# Fitting a minibinder to the helices and strands of a bacterial toxin

A surface that mixes oily and charged side chains poses a chemical problem: a binder has to cover the hydrocarbon without stranding polar groups away from water. The target here, a bacterial toxin, presented such a surface, with leucine, isoleucine and aromatic rings lying among arginine, lysine, glutamate and glutamine. The binder was a 94-residue minibinder that faced it with four strands.

Target sequence: MSKKYFLTRKAAIDFENIIKYTLEEWGLNQVSIYQNQLKNRLNAIVTFPDLGRKHPKLTTDIYYVSEGKHYIFYRQCDDGIEILRFLHHQMDIIKHISDEL

Starting binder: MITFKKVEIKGDNFVEVVESLIKEAIKKFKNSKNKVWYAVIEILFKGKLVVLYVRLERDGGKLSMRYLVVTDDKKLKKETKKVAKKLAKEFEAQ

Folding the sequences together gives this model.
Amino acid sequence: MSKKYFLTRKAAIDFENIIKYTLEEWGLNQVSIYQNQLKNRLNAIVTFPDLGRKHPKLTTDIYYVSEGKHYIFYRQCDDGIEILRFLHHQMDIIKHISDEL
Amino acid sequence: MITFKKVEIKGDNFVEVVESLIKEAIKKFKNSKNKVWYAVIEILFKGKLVVLYVRLERDGGKLSMRYLVVTDDKKLKKETKKVAKKLAKEFEAQ
């Protein structure tokens, strides 16, 4: 049985905002490139969930990886992985994640 | 759930294919227990790239659909939005 990746509502909104930003700043071709890279990154996480790093100030079940200029925060669940947030590298991670925890 | 699909339309049936792709995403969402489903659909039609993002949600018994159409072609953008708007109305009325 293949593992699945699930989105929280906030992660879905984060993703939409990244797409809009990418279109505005770099154009349509870069949107296509980014979504393909994201697809590949999510498939890697689903296959090897412990590839991500842990943040010392977050709970031990939260992992993250980089993709482009964004971090993908996730945790493992019974059926796969749950994507918690997509945050730009420059954002205050603790500030923006603590509201979810 | 997020899914990615790439489709090349070689005929003249852009509107029909877009409608079919959105209906497929709706069907998969309805057959799942997910509260959020995000379908990313990349379409190549006559050398033009159209990327359609569809967010399907359920909250209790209420269904909602949001969509984003990304393309340089104003005509295809309008046609895709028109199809998505129609299907969103039908989906949310259920």

All structures were computed, as was every verdict on whether binding rose, fell or held steady; nothing was measured. Each design was made from the best one so far, called the parent, and substitutions always refer to the binder.

## 1. V40Y

V40Y scored below the parent and was dropped. The valine, on strand 2, had rested against target F15. The tyrosine variant could not be placed reliably on the target, so crowding by the larger ring was only a possible explanation.

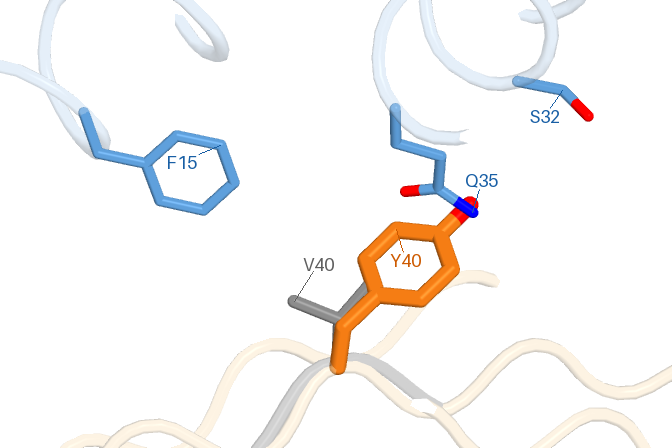
V40Y laid onto the parent's pose, with the old side chain gray, the new one orange and target F15, S32 and Q35 blue. Only one of the repeated predictions is pictured each time, with dashes for its possible hydrogen bonds; a bond that most other predictions lack is treated as absent in the text.

## 2. M1D+Y38K

M1D+Y38K fell far below the parent. Binder M1 had touched target K4, while Y38 on strand 2 had covered target L7, A12 and F15. No trustworthy complex emerged. Burying a lysine in that nonpolar patch would plausibly be costly, but its effect could not be separated from the aspartate's.

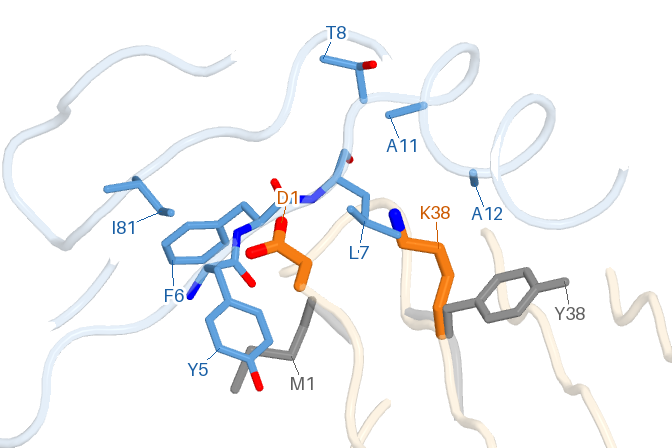
M1D+Y38K laid onto the parent's pose, near target Y5, F6, L7 and A12.

## 3. F4L

With F4L, the design scored below the parent. The ring, on strand 1, had lain against target Q35 and K39. Leucine may have covered their hydrocarbon stems less well, though the variant's position on the target was uncertain.

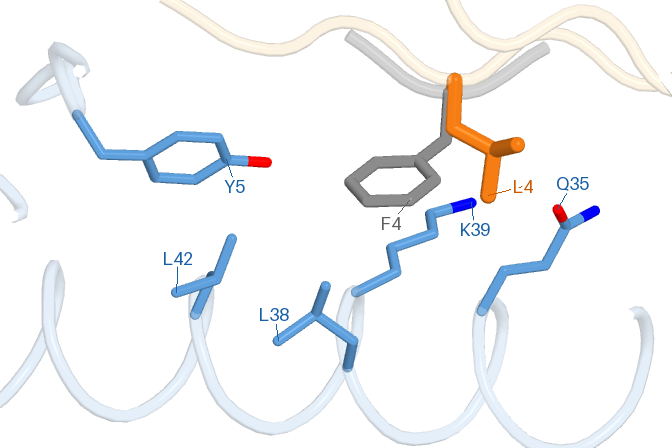
F4L laid onto the parent's pose, beside target Y5, Q35, K39 and L42.

## 4. E42I

E42I came in below the parent. The glutamate, on strand 2, had hydrogen-bonded to target S32 and Q35, which an isoleucine side chain cannot do. That loss was a likely cause, although no dependable pose was available to confirm it.

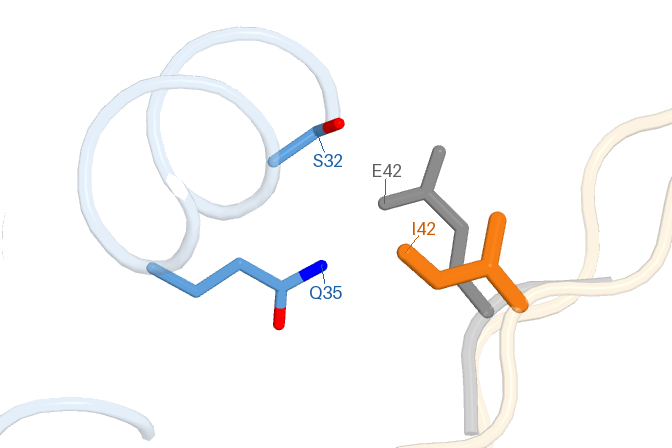
E42I beside target S32 and Q35.

## 5. I2F

I2F scored far above the parent and replaced it. On strand 1, isoleucine had touched target Y5, L7 and F15. Phenylalanine kept those contacts and reached target L42 and I83, while its backbone hydrogen-bonded to the backbone of target Y5. Nearby, binder M1 gained target F6 and binder F4 gained target Y5. The benefit may have come from better strand pairing, wider hydrophobic contact or both.

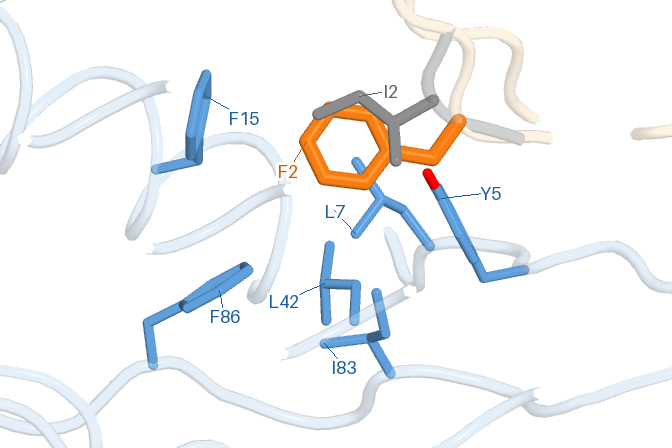
I2F among target Y5, L7, F15, L42 and I83.

## 6. R66F

R66F scored about level with the parent and was not kept. Neither side chain at this strand 4 position made lasting contact with the target, which probably explained why exchanging a charge for a ring mattered so little.

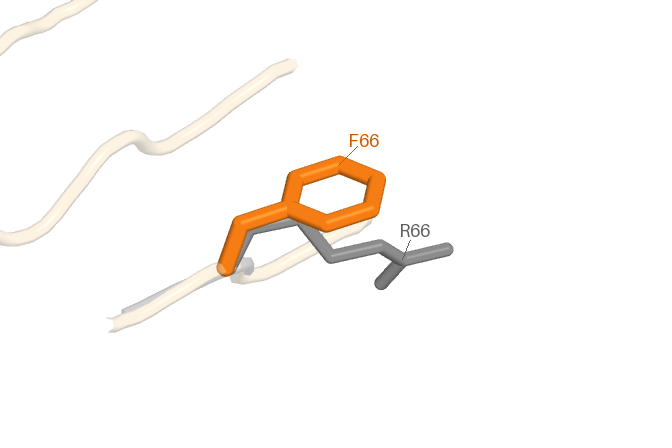
R66F, with no target residue near enough to be drawn.

## 7. Y38F

Y38F scored above the parent and was carried forward. Both rings lay against target L7, A12, F15 and E16, but the tyrosine hydroxyl had also hydrogen-bonded to E16. That bond may not have repaid the cost of drawing a hydroxyl out of water into a largely oily patch.

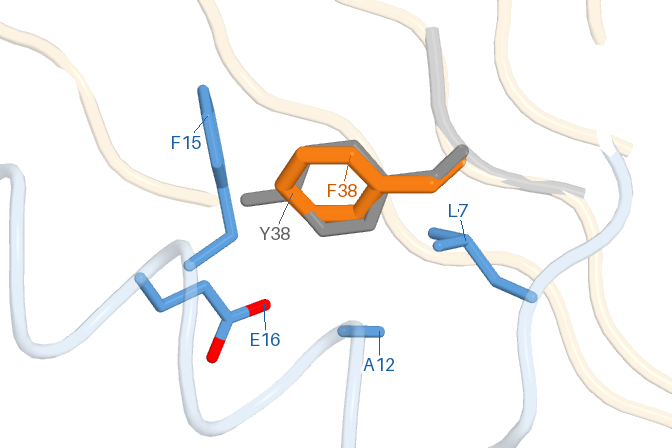
Y38F against target L7, A12, F15 and E16.

## 8. F2L+F38L

F2L+F38L rose above the parent and took its place. Binder L2 retained the backbone bond to target Y5 and contact with L7, giving up the ring's wider reach. Binder L38 held target A12 and F15 but released L7 and E16. Meanwhile, binder F4 gained target Y5 and F15. Smaller side chains perhaps let that ring settle in, though neither leucine could be credited alone.

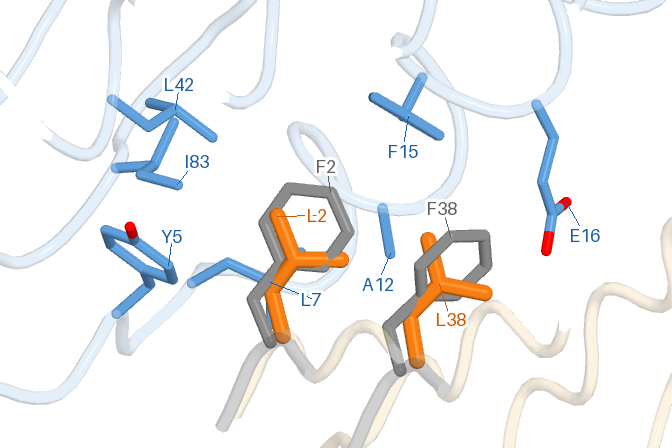
F2L+F38L with target Y5, L7, A12 and F15.

## 9. R55F

R55F roughly matched the parent, which stayed. On strand 3, arginine had formed a salt bridge with target E16 while sitting near the like charge of target R9. Phenylalanine instead leaned on target A12 and E16, and binder R66 took over the salt bridge, so gains and losses may have cancelled.

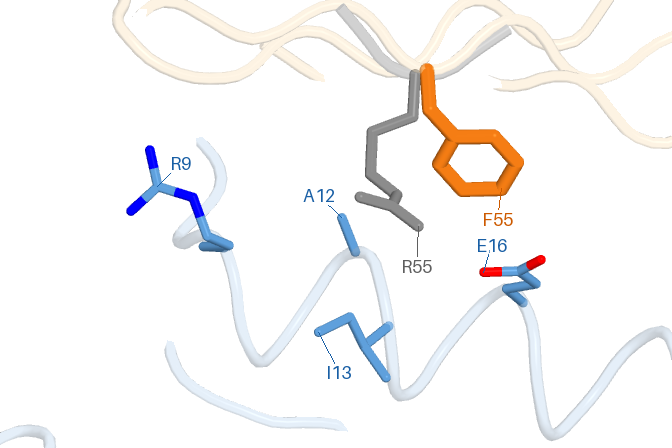
R55F near target R9, A12, I13 and E16.

## 10. L2I+L38V

L2I+L38V scored far below the parent. Binder I2 added side-chain contact with target Y5 and F15, and V38 added target L7. However, the hydrogen bond to Y5 no longer joined backbone to backbone, and binder M1 left target K4 and F6. Both new residues branch next to the backbone, and either may have disturbed the strand pairing.

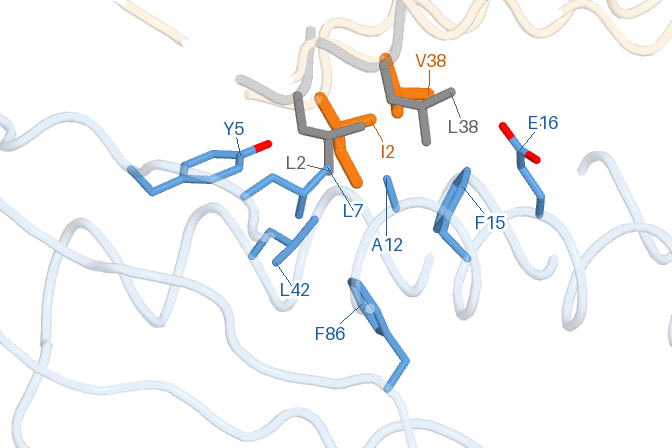
L2I+L38V with target Y5, L7, A12 and F15.

## 11. L49T+V51L

L49T+V51L came out about even with the parent and was set aside. On strand 3, threonine only grazed target L28, which L49 had covered. Binder V51 had merely brushed target Q35, whereas L51 reached target L28 and V31. One position apparently made up for the other.

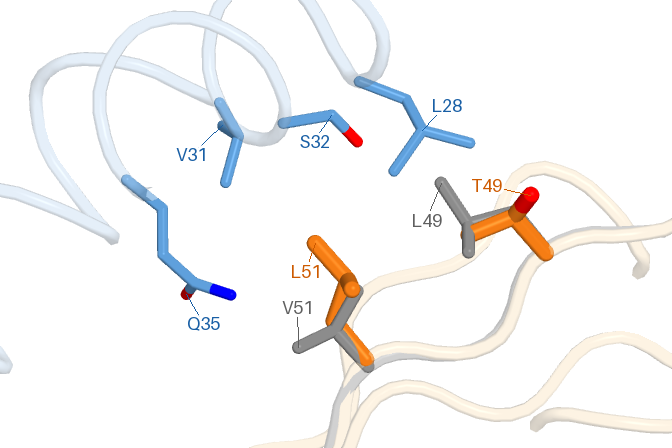
L49T+V51L near target L28, V31 and Q35.

## 12. L2F+R55N

L2F+R55N landed below the parent. Binder F2 regained its broad contacts, including target L42 and I83, but binder F4 lost target F15 and L42. N55 scarcely reached target A12 and E16, leaving the salt bridge to binder R66. The two strand 1 rings may have competed for one surface, although the asparagine could also have been responsible.

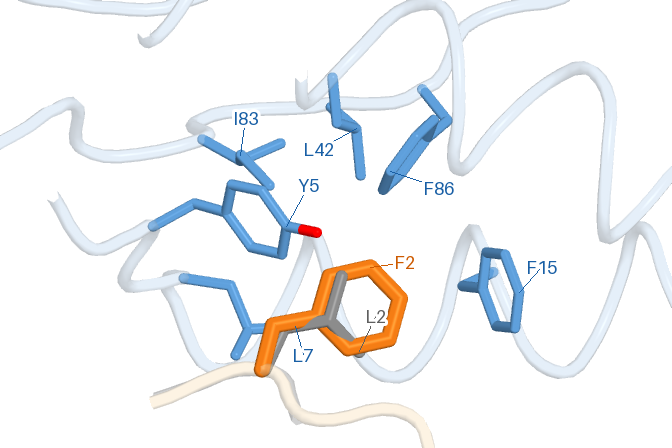
L2F among target Y5, L7, F15, L42 and I83.

## 13. F4H+L68M

F4H+L68M dropped far below the parent. Histidine hydrogen-bonded to target N36 and K39 but abandoned the phenylalanine's contacts with target Y5, F15 and L42, and binder L2 lost its backbone pairing with Y5. On strand 4, methionine kept the leucine's contacts with target I19 and K20 and added E16. The polar ring was the likelier cause, though it was not tested alone.

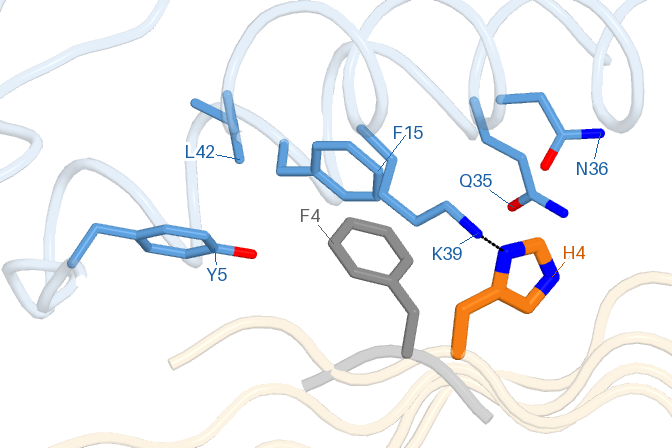
F4H with target Y5, F15, N36, K39 and L42.

## 14. L38W

L38W scored far below the parent. Tryptophan kept contact with target A12 and F15, added E16 and hydrogen-bonded to the A12 backbone. Yet binder L2 lost its backbone pairing with target Y5, and binder M1 lost target K4 and F6. The bulky ring seemed to win local contacts by displacing strand 1.

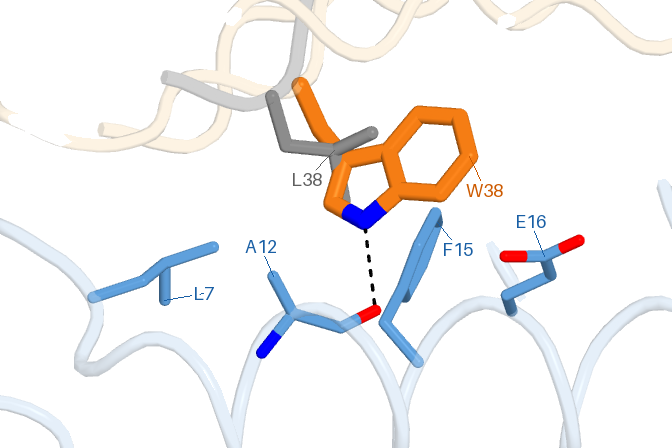
L38W against target L7, A12, F15 and E16.

## 15. N34E

N34E was about on a par with the parent and was not adopted. The loop asparagine had only skimmed target F6, and glutamate lay more fully against it. That extra contact apparently added little to predicted binding.

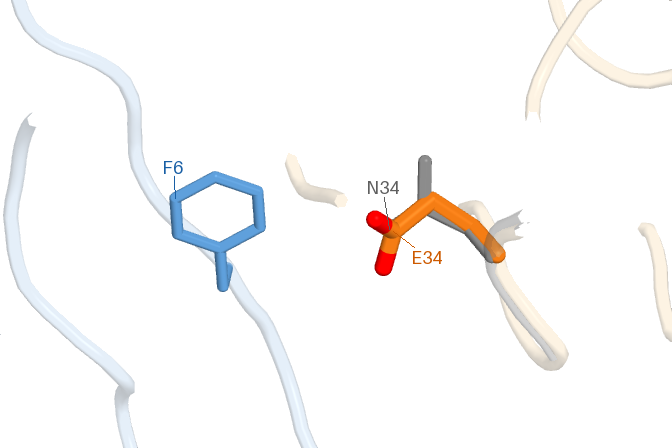
N34E beside target F6.

## 16. L68F

With L68F, the design scored about the same as the parent, so leucine stayed. The ring preserved contact with target I19 and K20 and added E16. This position appeared to have room for bulk without rewarding it.

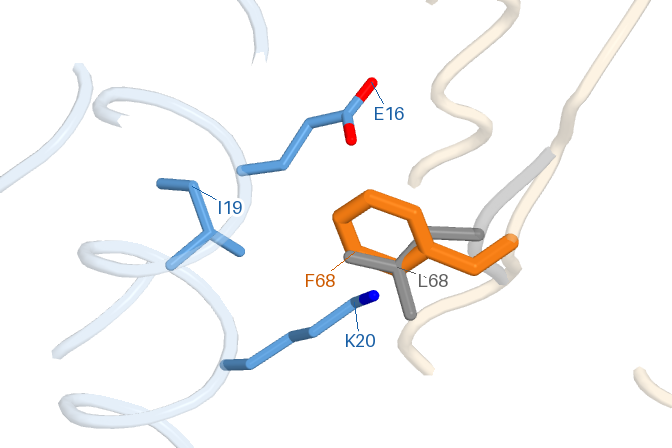
L68F near target E16, I19 and K20.

## 17. V36P

V36P fell far below the parent. Valine on strand 2 had rested against target R9, whereas proline held no steady contact, and binder R55, E57 and L68 each lost some packing against the target. Proline lacks a backbone NH and restricts backbone angles, so it may have distorted the sheet.

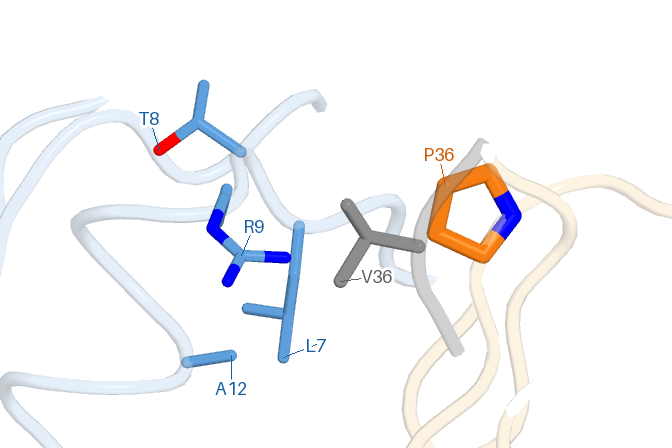
V36P near target L7, T8, R9 and A12.

## What the predictions favored

The best design overall was design 8, which scored far above the start and had a confidently predicted interface. Its net change was I2L+Y38L, with each position having passed through phenylalanine.

Final binder: MLTFKKVEIKGDNFVEVVESLIKEAIKKFKNSKNKVWLAVIEILFKGKLVVLYVRLERDGGKLSMRYLVVTDDKKLKKETKKVAKKLAKEFEAQ

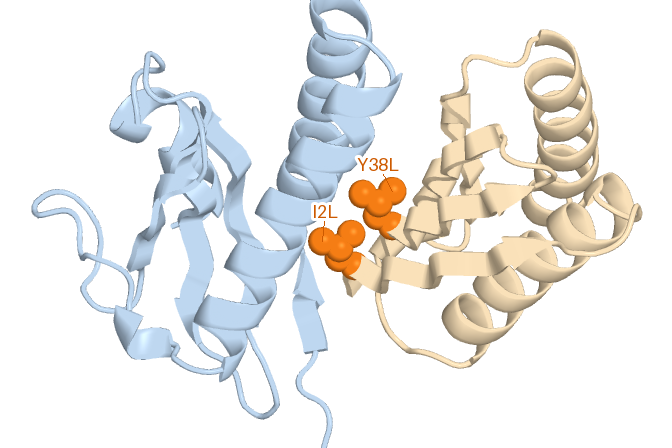
The final complex, with the target pale blue, the binder pale orange and the I2L+Y38L side chains as orange spheres.

The predictions favored a hydrophobic core of binder positions 2, 4 and 38 over target Y5, L7, A12, F15 and L42. At position 2, leucine or phenylalanine supported backbone pairing with target Y5, which isoleucine never showed. Position 4 did best with phenylalanine. Position 38 suited a moderately sized nonpolar residue, phenylalanine or, alongside L2, leucine.

Around that core, the predictions favored keeping binder V36, V40 and the polar E42, although each faced only one alternative. Binder Y53, hydrogen-bonded to target Q35, and binder E57, salt-bridged to target R9, were never varied. Positions 34, 55, 66 and 68, and the pair 49 and 51, accepted some change without gain.

The models argued against proline at 36, tryptophan at 38 and tyrosine at 40. Paired substitutions also cast doubt on lysine or valine at 38 and histidine at 4. Above all, added contacts did not improve predicted binding when the backbone pairing of strand 1 was lost.